# Shaping a nanobody against the Smaug homolog 1 SAM domain

A protein surface that mixes glutamines and glutamates with small patches of hydrocarbon poses a double problem. A binder must cover the nonpolar parts while finding partners for any polar groups it takes away from water. Such was the site considered here, a stretch of helices and loops on the SAM domain of Protein Smaug homolog 1 from Macaca fascicularis.

Target sequence: SGMKDVPAWLKSLRLHKYAALFSQMTYEEMMALTECQLEAQNVTKGARHKIVISIQKLKERQNLLKSLERDIIE

Starting nanobody (VHH), 119 residues: QVQLVESGGGLVQAGGSLRLSCAASGITSSISWMGWYRQAPGKERELVAGINIRRGTTYYADSVKGRFTISRDNAKNTVYLQMNSLKPEDTAVYYCAAMARLGGLENYWGQGTQVTVSS

Predicted structure:
């Protein structure tokens, strides 16, 4: 489910040229990406930083949504 | 198709050292990155150290910087994790991982090796 939004997410970041890197990756693998791993895939320095920060923001949003979901169910 | 075999785990007293090895086989020319993750009971798996196979660029988690060193022997398709000044909080199952390009980017995992640090 989270992985089918990745093409649109990359396009919104102007990083859709890297879409192939993510196509064989699980959500958990994507969320754990580091700059060292991205460097190994020849991703440019600016793009690596942008990807890692954007993943951190996705993690933060998901944690917030899980919190809100728990409050609603209760 | 890449296979990873870890060795070198065990029981060690705090302050001690261990050296983990991960030997890769199969289509090893496609491997671009190798590294070590660990997972302690009740915790999420975390990346401990990694290395870019071509460039040699390394990564370390803050919790292990200065104590752990990742290195490679490209002739043997092997990476090592030298773990010094071990602490009880380093206790975990350690997994070798590799990223390889075989048509697309794929991740490969070893079966894991237990490291236990007693106080």
């Amino acid at each position: 489910s989270g992985m089918k939004d990745v093409p649109a997410w990359l396009k919104s970041l102007r990083l859709h040229k890297y879409a192939a890197l993510f196509s064989q990756m699980t959500y958990e693998e994507m969320m754990a990406l580091t700059e060292c791993q991205l460097e190994a895939q020849n991703v440019t320095k600016g793009a690596r930083h942008k990807i890692v920060i954007s993943i951190q923001k996705l993690k933060e949003r998901q944690n917030l949504l899980k919190s809100l979901e728990r409050d609603i169910i209760e | 198709q890449v296979q990873l075999v870890e060795s070198g785990g065990g029981l060690v007293q705090a302050g001690g050292s261990l050296r983990l090895s991960c030997a890769a086989s199969g289509i090893t020319s496609s491997i671009s990155w190798m590294g070590w993750y660990r997972q302690a009971p009740g915790k999420e798996r975390e990346l401990v150290a990694g290395i870019n196979i071509r460039r040699g660029t390394t990564y370390y988690a803050d919790s292990v910087k200065g104590r752990f060193t990742i290195s490679r022997d490209n002739a043997k398709n092997t990476v090592y994790l030298q773990m010094n000044s071990l602490k009880p909080e380093d206790t975990a199952v350690y997994y070798c991982a590799a990223m390889a390009r075989l048509g697309g980017l794929e991740n490969y995992w070893g079966q894991g090796t237990q490291v236990t640090v007693s106080s």

All structures and outcomes below were predicted by a structural model and have not been verified by experiment. Residues are numbered sequentially along each chain, not by an antibody scheme.

At the start, the binder's CDR1 and CDR2 faced the target helix carrying C36, E39 and A40, while CDR3 reached L21, E29 and Q41. Two framework residues also took part: Y37 hydrogen-bonded to target Q37, and L47 rested on target T34. Each step was compared with the working design, the best one up to that point.

## Step 1: S32M/R101T

Binder S32 in CDR1 lay against target A40, and both it and R101 in CDR3 hydrogen-bonded to target Q41. For S32M/R101T, predicted binding was much lower, and no reliable pose emerged. Methionine lacks the hydroxyl and threonine has far less reach than arginine, so Q41 may have lost two partners at once.

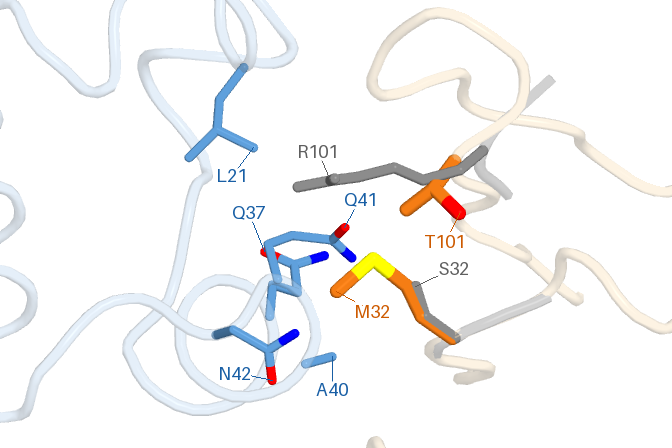
Close-up of S32M/R101T near target L21, A40 and Q41, with old side chains in gray, new ones in orange and target residues in blue. Each close-up shows one of several predicted models, with close polar atoms joined by dashes; some don't hold up in repeat predictions, and the text doesn't count them.

## Step 2: I51T/Y59S

In CDR2, I51 grazed target C36, while Y59 covered T34 and C36. With I51T/Y59S, modelled binding weakened sharply, leaving the binder's placement uncertain. Serine probably could not cover what the aromatic ring had, although I51T may have shared the blame.

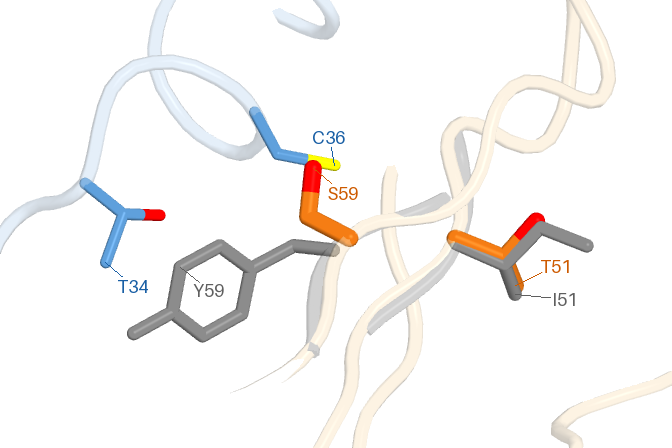
Close-up of I51T/Y59S with target T34 and C36.

## Step 3: S32D

This replacement concerned only the serine that touched target A40 and bonded to Q41. The outcome of S32D was a large predicted loss of binding, with no dependable pose. Aspartate is costly to strip of water and, unlike serine, cannot normally donate a hydrogen bond. Either property could have mattered here.

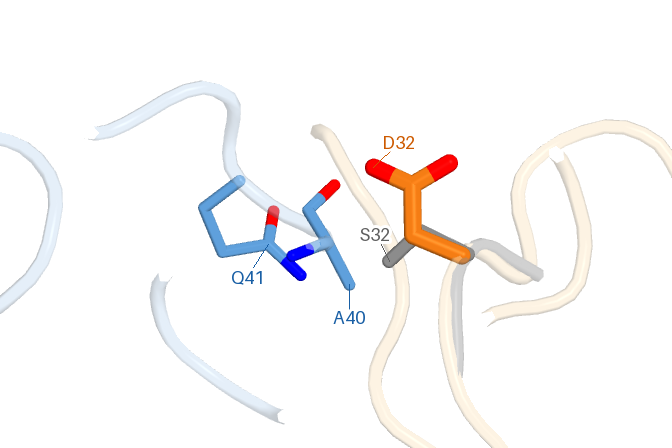
Close-up of S32D with target A40 and Q41.

## Step 4: N52D/R55T

Binder N52 in CDR2 hydrogen-bonded to target E39 and leaned on A40, while R55 only brushed E39. For N52D/R55T, computed binding was far lower, and the complex could not be placed with confidence. The pair added a negative charge and removed a positive one beside a glutamate, which suggested repulsion.

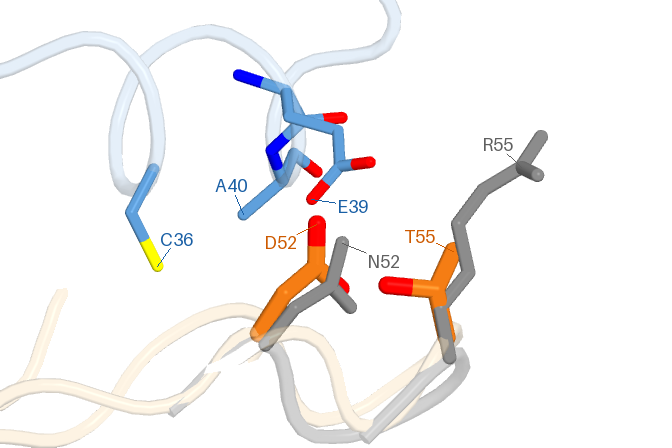
Close-up of N52D/R55T with target C36, E39 and A40.

## Step 5: G50A

G50 in CDR2 made marginal contact with target C36. With G50A, predicted binding weakened greatly and no clear pose remained. So light a contact did not explain the result by itself. Perhaps there was no room for even a methyl group.

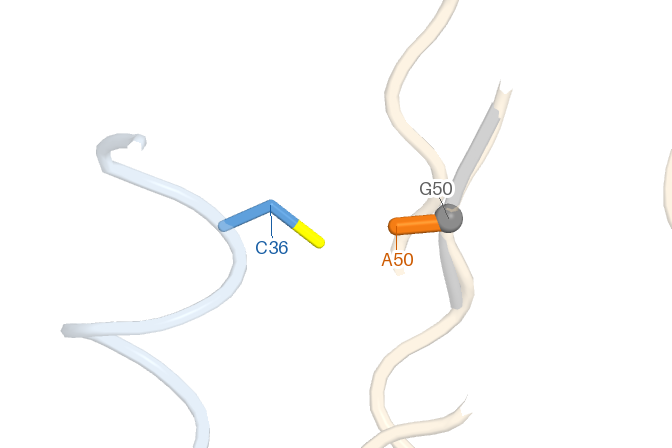
Close-up of G50A with target C36.

## Step 6: R101G

Here the arginine that bonded to target Q41 lost its entire side chain. The outcome of R101G was a steep loss of modelled binding, without a trustworthy pose. Glycine offers no side-chain contact and may also have loosened CDR3.

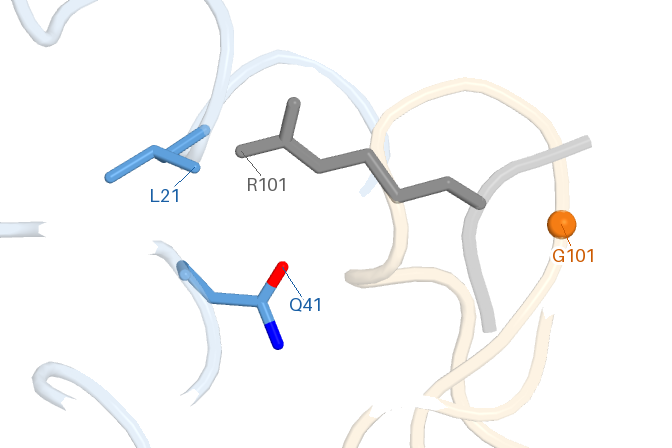
Close-up of R101G with target L21 and Q41.

## Step 7: I51G/L105I

Binder I51 lay at the edge of target C36, and L105 in CDR3 nestled against L21 and Q41. For I51G/L105I, expected binding was much lower, and the arrangement was unresolved. Glycine may have destabilized CDR2, or isoleucine, which branches closer to the backbone than leucine, may have fitted poorly.

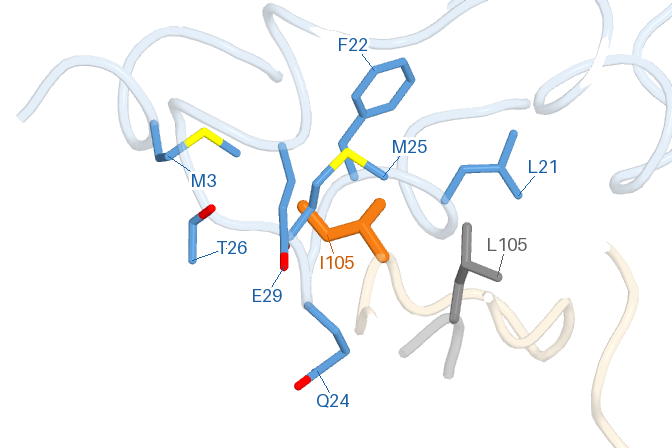
Close-up of L105I with target residues including L21, F22 and M25.

## Step 8: W33S

The ring of W33 in CDR1 spanned target C36, Q37 and A40. With W33S, predicted binding weakened severely, and the model found no convincing pose. Serine probably left bare much of the helix face that tryptophan had covered.

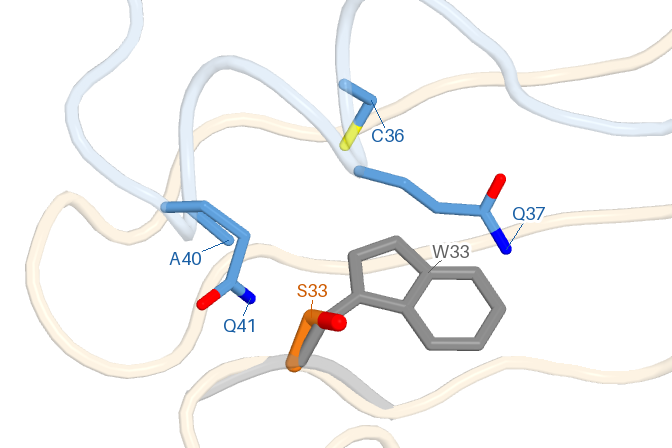
Close-up of W33S with target C36, Q37, A40 and Q41.

## Step 9: I51H/R101K

Binder I51 skimmed target C36, and R101 supplied a hydrogen bond to Q41. The outcome of I51H/R101K was a large computed loss of binding, with no settled placement. Keeping a positive charge at 101 did not save the pair, but lysine could not be judged separately. Every variant that replaced I51 fared badly, though each carried a second replacement.

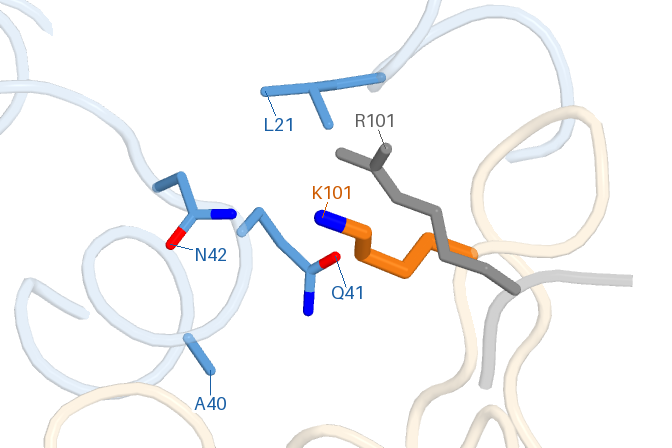
Close-up of R101K with target L21, A40, Q41 and N42.

## Step 10: R101H

Histidine replaced the arginine that bonded to target Q41. For R101H, predicted binding was about steady, and the starting sequence remained the working design. H101 kept the hydrogen bond to Q41. Since histidine is mostly uncharged at neutral pH, a sizeable polar side chain seemed able to serve without a full positive charge.

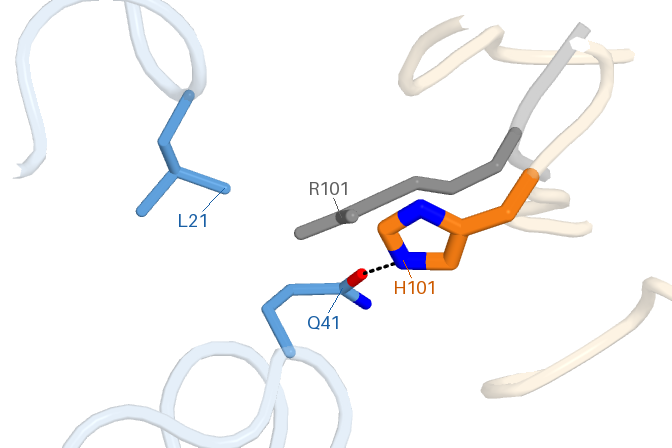
Close-up of R101H with target L21 and Q41.

## Step 11: T57W/R101Y

T57 in CDR2 touched and hydrogen-bonded to target E39, while R101 engaged Q41. With T57W/R101Y, modelled binding weakened drastically, and no credible pose was found. Either large ring might have crowded the interface, and the pair could not show which.

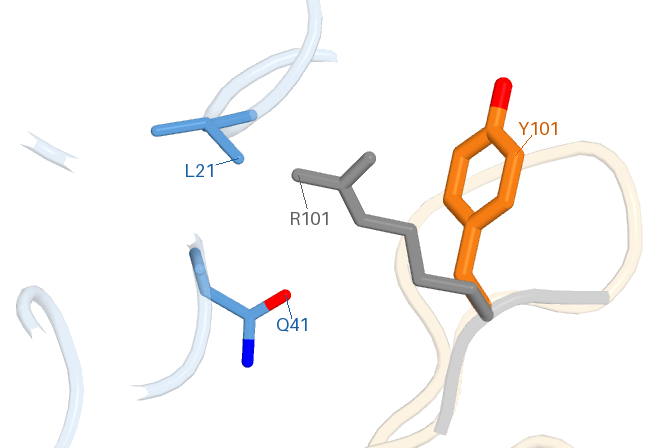
Close-up of R101Y with target L21 and Q41.

## Step 12: S32T/T57K

Binder S32 touched target A40 and bonded to Q41, and T57 bonded to E39. The outcome of S32T/T57K was a large predicted gain in binding, and this variant became the working design.

T32 kept the hydrogen bond to Q41 but no longer packed on A40, while K57 made only faint contact with E39. CDR3 also adjusted: R101 gave up its bond to Q41 and settled against target L21, and the backbone of L105 hydrogen-bonded to that of L21.

Threonine retains the hydroxyl while restricting backbone motion, and lysine may have been attracted to E39 from a distance. The benefit may thus have come from a better seating of the loops, but neither replacement could be credited alone.

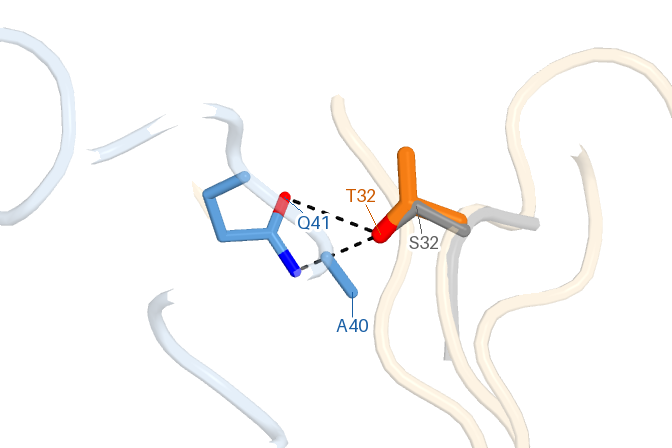
Close-up of S32T with target A40 and Q41.

## Step 13: L105F

In the working design, L105 sat against target L21, M25 and Q41, besides making its backbone bond to L21. For L105F, expected binding was far lower, with no reliable pose. Both side chains are nonpolar, so shape was the likelier problem. A rigid ring may not have fitted where leucine did.

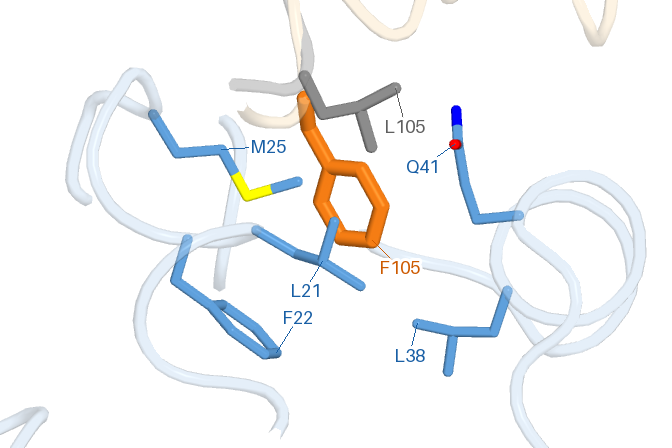
Close-up of L105F with target residues including L21, M25 and Q41.

## Step 14: R55T/L105F

Binder R55 now formed a salt bridge with target E39, and L105 lay among L21, M25 and Q41. With R55T/L105F, computed binding weakened sharply, and the placement was again uncertain. Threonine cannot form that salt bridge, but L105F alone had already caused a large predicted loss, so the cost of R55T remained unknown.

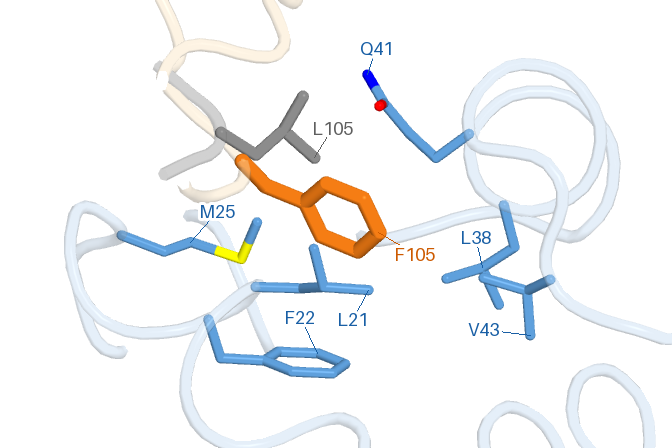
Close-up of L105F with target residues including L21, M25, Q41 and V43.

## Step 15: E106K

E106 in CDR3 rested against target Q24. The outcome of E106K was a clear gain in predicted binding, and it joined S32T/T57K in the working design. K106 rested on the same glutamine, so the contacts did not account for the gain. Reversing the charge may have suited a site bearing acidic residues, including E29, the partner of neighboring binder N107.

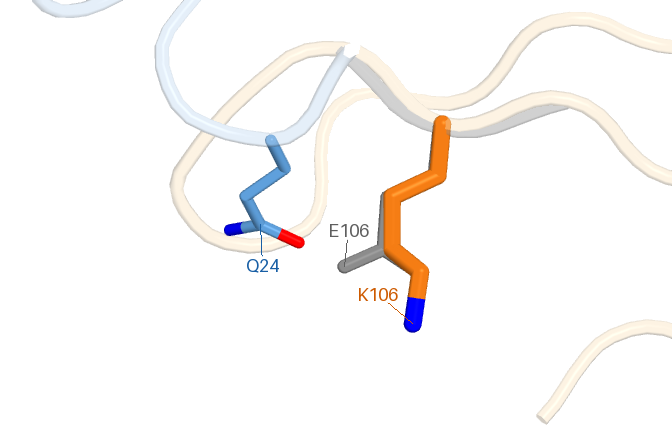
Close-up of E106K with target Q24.

## Step 16: L102I

L102 in CDR3 met target Q24 through a backbone hydrogen bond. For L102I, modelled binding was essentially steady, and the working design kept its leucine. I102 made the same bond, which probably depended little on how the side chain branched.

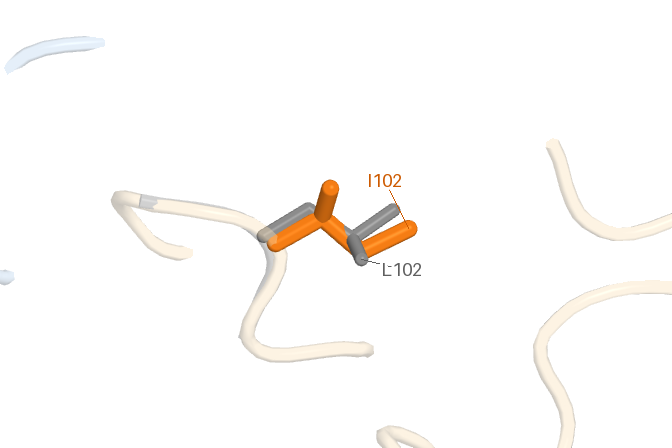
Close-up of L102I.

## The resulting design

The best design overall carried S32T/T57K/E106K. Its predicted binding was far better than that of the start, although the modelled interface was only moderately confident.

Final sequence: QVQLVESGGGLVQAGGSLRLSCAASGITSSITWMGWYRQAPGKERELVAGINIRRGKTYYADSVKGRFTISRDNAKNTVYLQMNSLKPEDTAVYYCAAMARLGGLKNYWGQGTQVTVSS

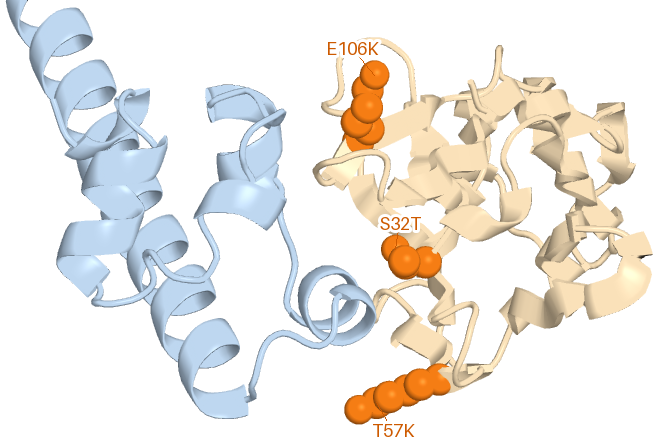
The whole final complex, with the target in pale blue, the binder in pale orange and side chains that differ from the start as orange spheres.

## What this target wants from a binder

The predictions favored nonpolar cover of a particular shape. Binder W33 supplied a broad ring over target Q37 and A40, and L105 fitted against L21, M25 and Q41. Y59 on target C36 probably helped too. L47 on T34 and M99 on Q37 completed the packing but were never varied.

Around this cover, the predictions favored polar partners: a small hydroxyl side chain at binder 32 for target Q41, and N52 and R55 for E39, with R55 also bonding to N42. Binder Y37 and N107 bonded to target Q37 and E29, while the backbones of 102 and 105 held Q24 and L21. Position 101 accepted arginine or, in the starting design, histidine, and 102 accepted leucine or isoleucine. Lysine was favored over glutamate at 106, and lysine at 57 was favored in company with T32.

The replacements most clearly disfavored were aspartate at 32, serine at 33, alanine at 50, glycine at 101 and phenylalanine at 105. Paired replacements also counseled caution about disturbing I51 or placing negative charge beside target E39.